# Side-chain changes in a helical minibinder against a bacterial winged helix-turn-helix regulator

This site on a bacterial winged helix-turn-helix transcriptional regulator poses a problem of mixed chemistry. Its helices present a long stretch of aliphatic and aromatic side chains interspersed with polar and charged groups, and a binder must cover the former without stranding the latter away from water.

Target sequence: MLDEQEINRLAETFKVLGDPTRIKILSALATEELCVCDLAAALELSVSAVSHQLRVLKGARLVKYRREGKNIFYSLDDEHVISLFRLALEHVRHN

Starting binder, 65 residues: SDEELLDKIKELKEDVEKVIDNIFDELEANPGNRRVRRIFKRWRERFEELVEAFEEMIEELEAAM

Folding the sequences together gives this model.
Amino acid sequence: MLDEQEINRLAETFKVLGDPTRIKILSALATEELCVCDLAAALELSVSAVSHQLRVLKGARLVKYRREGKNIFYSLDDEHVISLFRLALEHVRHN
Amino acid sequence: SDEELLDKIKELKEDVEKVIDNIFDELEANPGNRRVRRIFKRWRERFEELVEAFEEMIEELEAAM
């Protein structure tokens, strides 16, 4: 049965994805790993604005990162997005 | 209550539909980008399947009410 907590968790993720700027960030990350500065330059946004968006995306597990020296590189968490979809569909159909 | 569940599912369906639209817009903006097309088309297809599942659930709940 799809319960209220599961609906709320899904809603949080899809509301994060409902922002076109976040979709543009994810589009840029689909092509290659990028640091905050590269994303800011590509999207013509401030570093602070992109950093904020990346924190939101990371909290929703839509992006992942790795550290290389002093730099942090972000990439899509494509496997988690697909797993979240499969879990969501299973809960809807299981009702 | 069934009414509260129905309202939340309808709102969730609308949220997913908005994401599908955003993905479609981004795909149109990047028609030559092979990696974006592969990943975002897959996401869009999965989310469309989820919308269909929500539509079925909404019909069942409304019929029961």

The binder's first helix runs past target Ile7, Phe14 and Lys15 toward Ser27, while its second returns across target Leu26, Leu76, Phe85 and Val92. All structures and outcomes here are computed rather than measured, reflecting a model's assessment of the interface. Each round changes binder residues in the running best, which is initially the starting design.

## 1. Position 54

Tyrosine in place of Phe54 leaves predicted binding about the same. Either ring rests against target Val92, and the added hydroxyl finds no evident partner. Phenylalanine stays.

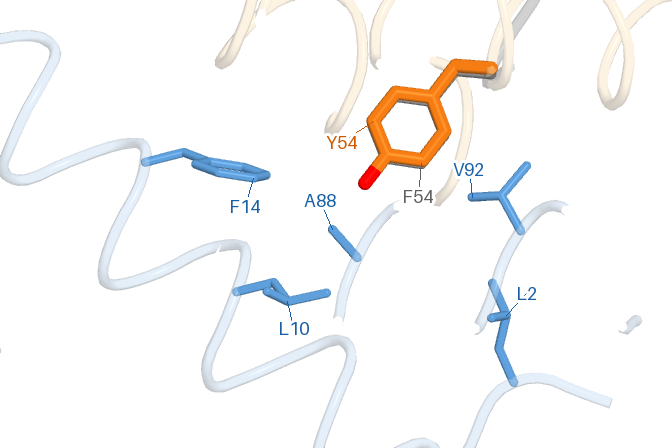
Tyrosine (orange) in place of Phe54 (gray), with target residues including Leu10, Phe14 and Val92 in blue. These views use one predicted model apiece and draw its polar contacts as dashes; the text goes by what most predictions agree on, which may be fewer bonds.

## 2. Positions 42 and 49

Leucine in place of Arg42, with asparagine in place of Glu49, is predicted to impair binding. Arginine pairs with target Asp78 and lies against Ile82, whereas leucine makes no lasting contact. Asparagine gives up glutamate's packing against target Phe85 and Leu89. Both replacements may be too short, and neither is kept.

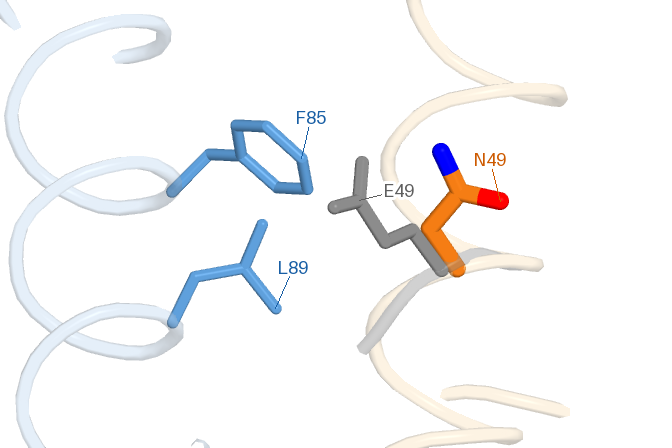
Asparagine in place of Glu49, near target Phe85 and Leu89.

## 3. Positions 39 and 47

With leucine in place of Ile39 and tyrosine in place of Phe47, the modelled interface deteriorates sharply, and the pair is dropped. The contacts do not explain this: residue 39 still meets target Ala30 and Leu76, and residue 47 still meets target Phe14. Burying a hydroxyl among nonpolar groups is one possible cost.

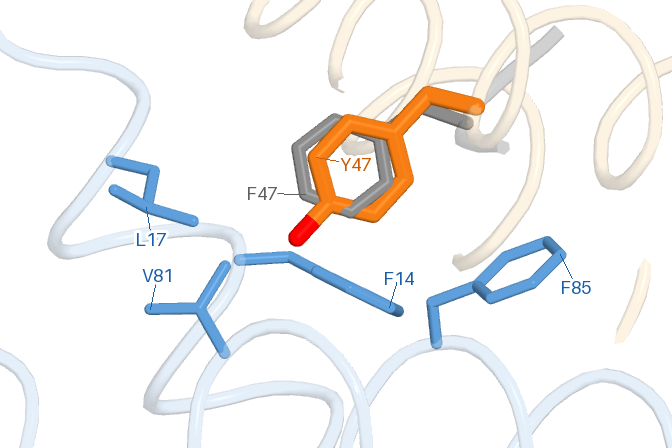
Tyrosine in place of Phe47, with target Phe14, Leu17, Val81 and Phe85.

## 4. Positions 5, 16, 23 and 26

Valine in place of Leu5, isoleucine in place of Val16 and tryptophan in place of both Ile23 and Glu26 are strongly disfavored by the calculation. The binder can no longer be placed reliably, and the set is discarded. Two indoles may crowd the region around target Ile23, although no single change can be blamed.

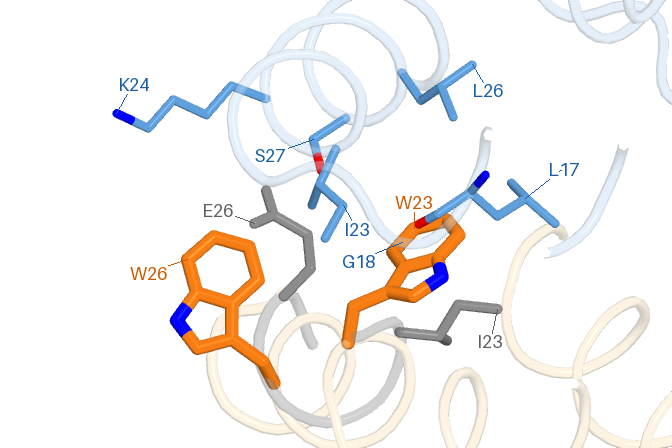
Tryptophan in place of binder Ile23 and Glu26, near target Ile23, Lys24 and Ser27.

## 5. Positions 30 and 40

Serine in place of Asn30 and tyrosine in place of Phe40 are predicted to impair binding and are not retained. Serine loses a glancing contact with target Ser27. Tyrosine preserves the packing against target Ile23, Leu26 and Ser27 and adds hydrogen bonds to the target backbone, which perhaps fail to repay the cost of stripping water from its hydroxyl.

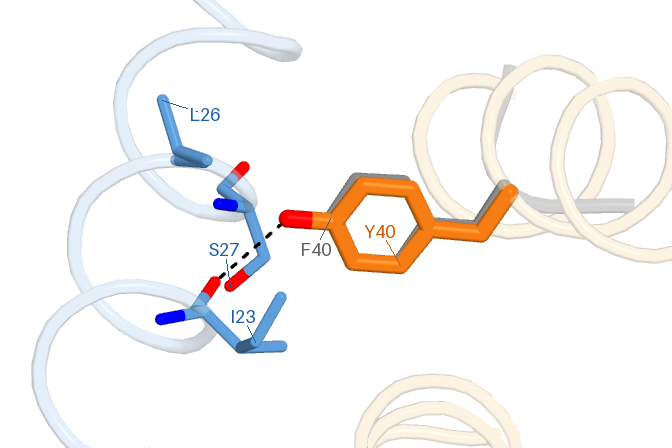
Tyrosine in place of Phe40, beside target Ile23, Leu26 and Ser27.

## 6. Position 43

The calculation strongly disfavors lysine in place of Trp43, and no dependable binding mode emerges. The indole covers target Leu26, Leu76 and Val81 while hydrogen-bonding to target Asp78. Lysine could in principle pair with that aspartate, but it probably cannot replace the broad nonpolar surface. Tryptophan remains.

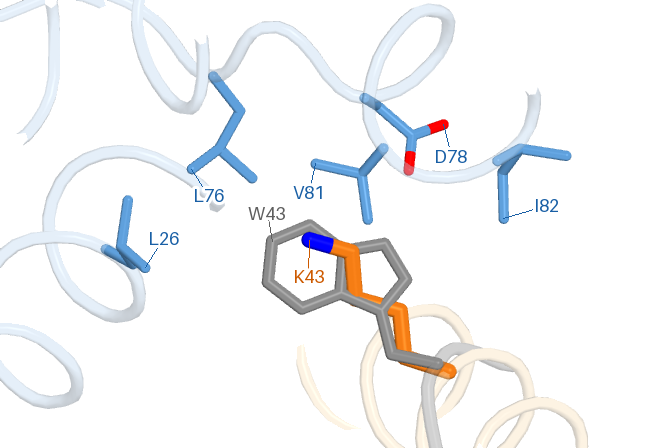
Lysine in place of Trp43, laid onto the earlier design's pose, with target Leu26, Leu76, Asp78 and Val81.

## 7. Positions 5, 16, 36 and 50

This round puts alanine in place of Leu5, methionine in place of Val16, aspartate in place of Val36 and phenylalanine in place of Leu50. The modelled interface deteriorates greatly, leaving the binder's position uncertain, and none is kept. Larger residues at 16 and 50 might crowd target Phe14, or aspartate might bury a charge near target Ser27.

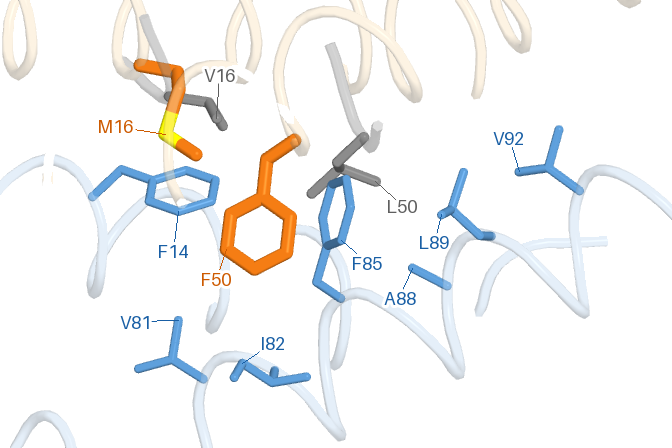
Phenylalanine in place of Leu50 and methionine in place of Val16, with target Phe14, Phe85 and Leu89.

## 8. Positions 16, 26, 47 and 50

Alanine in place of Val16, lysine in place of Glu26, methionine in place of Phe47 and glutamate in place of Leu50 are predicted to impair binding severely. No trustworthy arrangement results, and the running best stands. Misplaced charge is a plausible cause: lysine would face target Lys24, and glutamate would sit among target Phe14, Phe85 and Leu89.

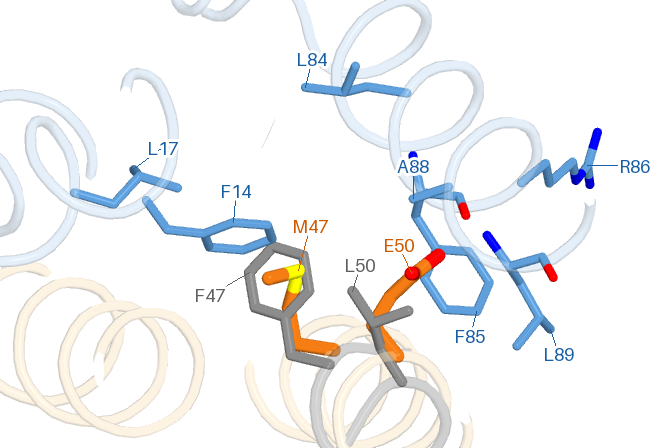
Glutamate in place of Leu50 and methionine in place of Phe47, laid onto the earlier design's pose near target Phe14, Phe85 and Leu89.

## 9. Position 57

Glutamate in place of Met57 is predicted to improve binding and enters the running best. Methionine lies against target Val92, whereas glutamate only grazes target Met1, Val92 and Asn95. Elsewhere, binder Leu12 gains contact with target Ile7. These contacts offer no clear explanation, though a charged residue may suit the watery edge of the site.

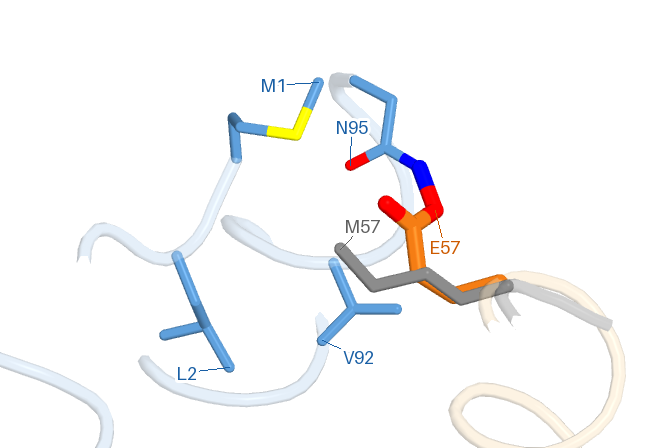
Glutamate in place of Met57, near target Met1, Val92 and Asn95.

## 10. Position 26

With valine in place of Glu26, the modelled interface deteriorates, so glutamate stays. Valine still touches target Ile23 and Ser27 but cannot form the salt bridge to target Lys24 or the hydrogen bond to Ser27. Its small side chain apparently offers too little in exchange.

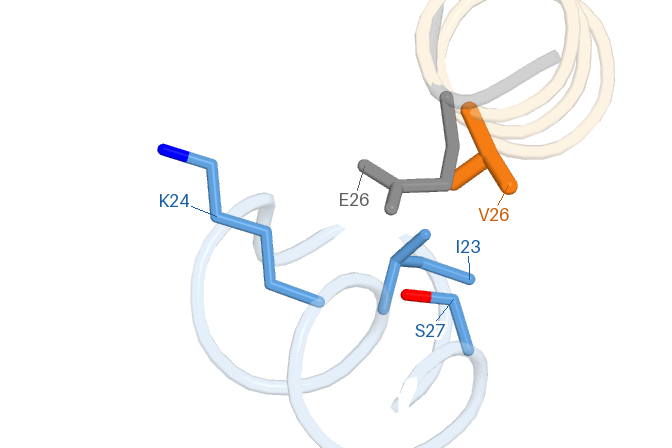
Valine in place of Glu26, with target Ile23, Lys24 and Ser27.

## 11. Positions 9, 15, 43 and 49

Threonine in place of Ile9, isoleucine in place of Asp15, lysine in place of Trp43 and methionine in place of Glu49 are heavily disfavored by the calculation and set aside. The complex has no well-defined geometry. Since Lys43 alone has this effect in round 6, losing the indole probably suffices, and little can be learned about the other changes.

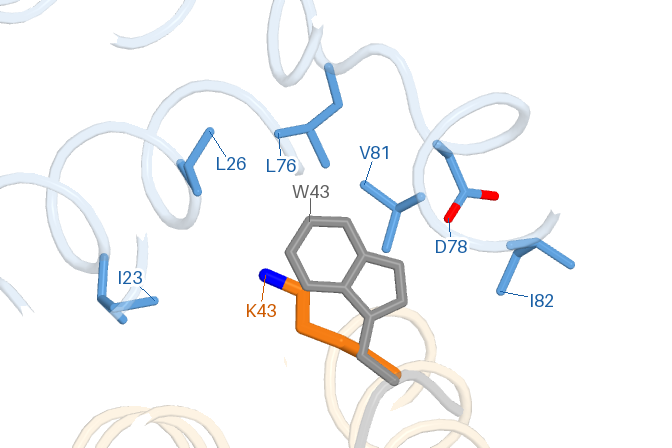
Lysine in place of Trp43, superimposed on the earlier design's pose beside target Leu26, Leu76, Asp78 and Ile82.

## 12. Positions 16, 26, 46 and 50

Isoleucine in place of Val16, serine in place of Glu26, phenylalanine in place of Arg46 and methionine in place of Leu50 are together predicted to impair binding, and are dropped. Isoleucine still meets target Phe14, phenylalanine adds target Arg86 and Leu89, and methionine trades target Ala88 for Leu10. Serine forfeits glutamate's polar bonds and most of its packing, which may outweigh those gains.

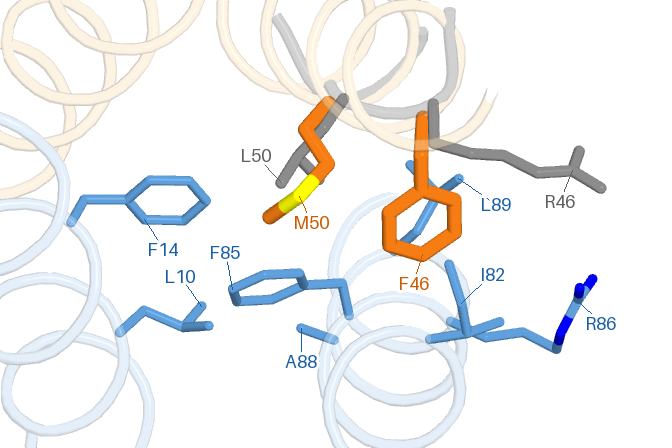
Methionine in place of Leu50 and phenylalanine in place of Arg46, with target Leu10, Phe14, Phe85 and Leu89.

## 13. Positions 5 and 47

With tyrosine in place of Leu5 and leucine in place of Phe47, the modelled interface improves, and both are carried forward. Where Leu5 merely brushes the target, tyrosine lies against its Met1, Leu2 and Ile7 and hydrogen-bonds to the Leu2 backbone. Residue 47 keeps target Phe14 and exchanges Val81 for Phe85. The new hold on the target's amino terminus is a likely contributor, but neither change is tested alone.

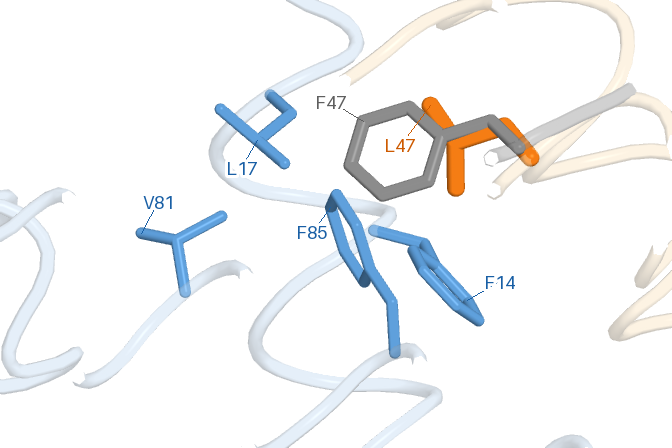
Leucine in place of Phe47, among target Phe14, Leu17, Val81 and Phe85.

## 14. Position 46

Leucine in place of Arg46 makes little difference to the calculation and is not adopted. It retains target Phe85 and adds Ile82 and Arg86. Meanwhile, binder Glu49 gains a salt bridge to target Arg93 as binder Arg42 loses its own to target Asp78, so gains and losses may cancel.

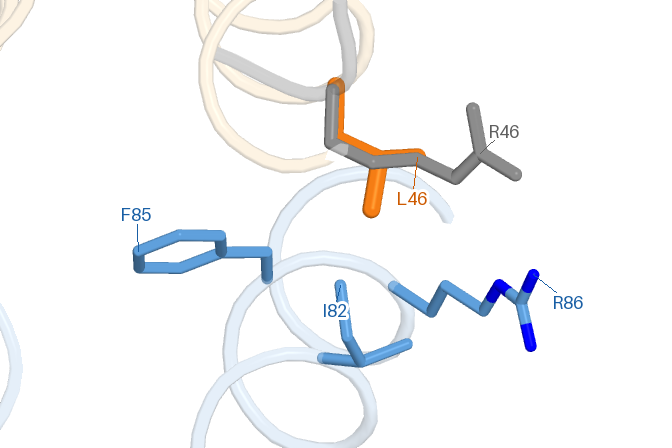
Leucine in place of Arg46, beside target Ile82, Phe85 and Arg86.

## 15. Positions 15, 16, 26 and 36

Leucine in place of both Asp15 and Glu26, alanine in place of Val16 and isoleucine in place of Val36 are favored by the calculation, and all join the running best. Binder Leu15 trades a salt bridge to target Lys15 for packing across target Ala11, Phe14 and Lys15. Alanine still meets target Phe14, and isoleucine reaches target Thr31 as well as Ser27.

Binder Leu26 rests on target Ile23 and Ser27, giving up a hydrogen bond; glutamate's salt bridge to target Lys24 is already absent before this round. Wider nonpolar coverage may explain the gain, but the credit belongs to the set.

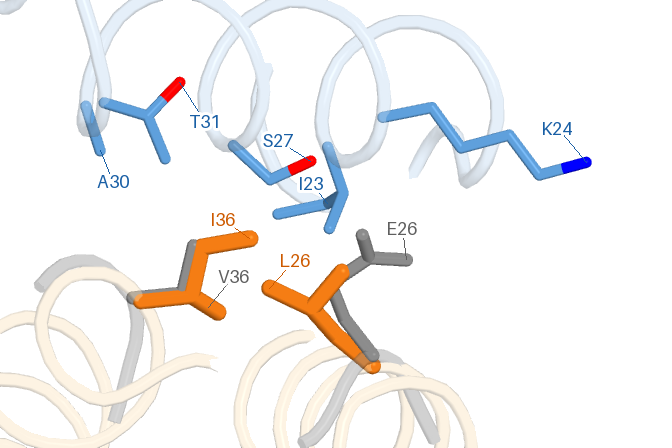
Leucine in place of Glu26 and isoleucine in place of Val36, with target Ile23, Ser27 and Thr31.

## 16. Positions 18, 26, 29 and 46

Glutamine in place of Lys18, valine in place of Leu26, glutamate in place of Ala29 and leucine in place of Arg46 leave predicted binding essentially level, and the running best stands. Positions 18 and 29 hardly engage the target before or after. Valine loses target Ser27, while leucine again adds target Ile82 and Arg86 without evident benefit.

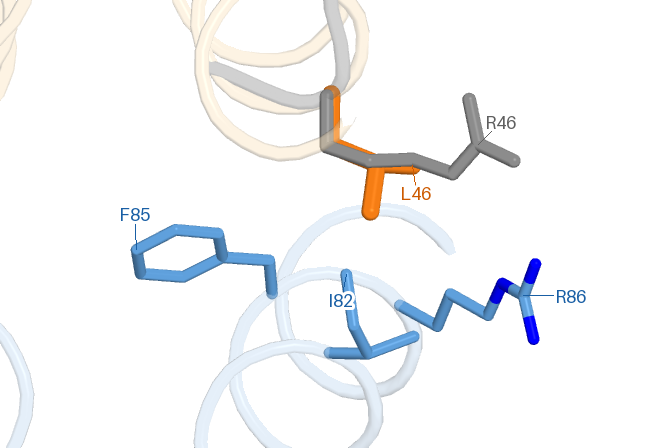
Leucine in place of Arg46, shown with target Ile82, Phe85 and Arg86.

## 17. Positions 26 and 36

Phenylalanine in place of Leu26, with valine in place of Ile36, is neither favored nor disfavored by the calculation, and the pair is not kept. The ring adds contact with target Lys24 while valine loses target Thr31. The effects may offset each other, or both may be small.

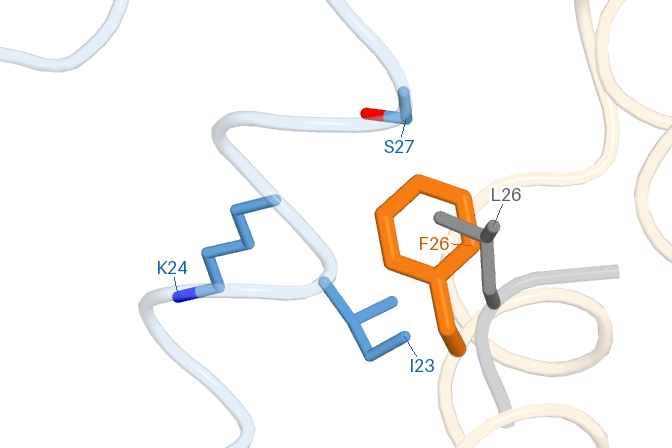
Phenylalanine in place of binder Leu26, near target Ile23, Lys24 and Ser27.

## The overall best design

The design from round 15 is the overall best, with a confidently modelled interface and predicted binding far better than at the start. It carries Tyr5, Leu15, Ala16, Leu26, Ile36, Leu47 and Glu57.

Final sequence: SDEEYLDKIKELKELAEKVIDNIFDLLEANPGNRRIRRIFKRWRERLEELVEAFEEEIEELEAAM

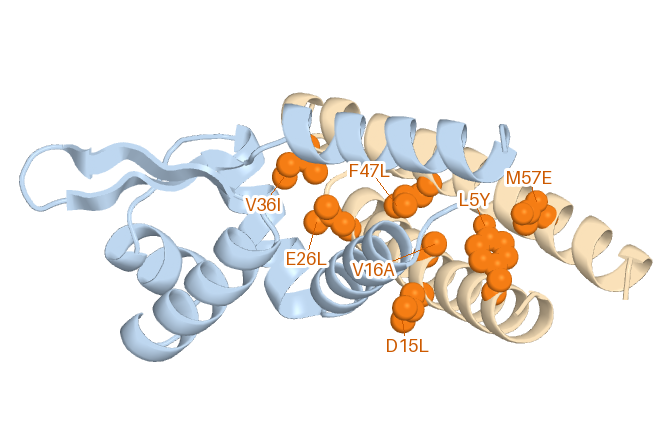
The whole final complex, with the target in pale blue, the binder in pale orange and side chains that differ from the start as orange spheres.

## What this target wants from a binder

The predictions favor a continuous nonpolar face with a few well-placed polar bonds. Its clearest anchor is binder Trp43, which covers the patch around target Leu26, Leu76 and Val81 and hydrogen-bonds to target Asp78. Aliphatic residues at binder positions 12, 15, 16, 19 and 47 surround target Phe14, with binder Ile39, Phe40 and Leu50 extending the nonpolar face. Binder Arg42 pairs with target Asp78, and binder Asn22, never varied, bonds to the target backbone.

Toward the edges, the calculation favors glutamate at 57 and, on the evidence of combined changes, tyrosine at 5, leucine at 15 and 26, and isoleucine at 36. Position 26 accepts several side chains, depending on what accompanies them.

The predictions argue most directly against lysine at 43. From grouped changes, they also caution against tyrosine at 40 or 47, acidic residues at 36 or 50, paired tryptophans at 23 and 26, and shorter residues at 42 and 49. Extra contacts alone, as at position 46, do not ensure better predicted binding.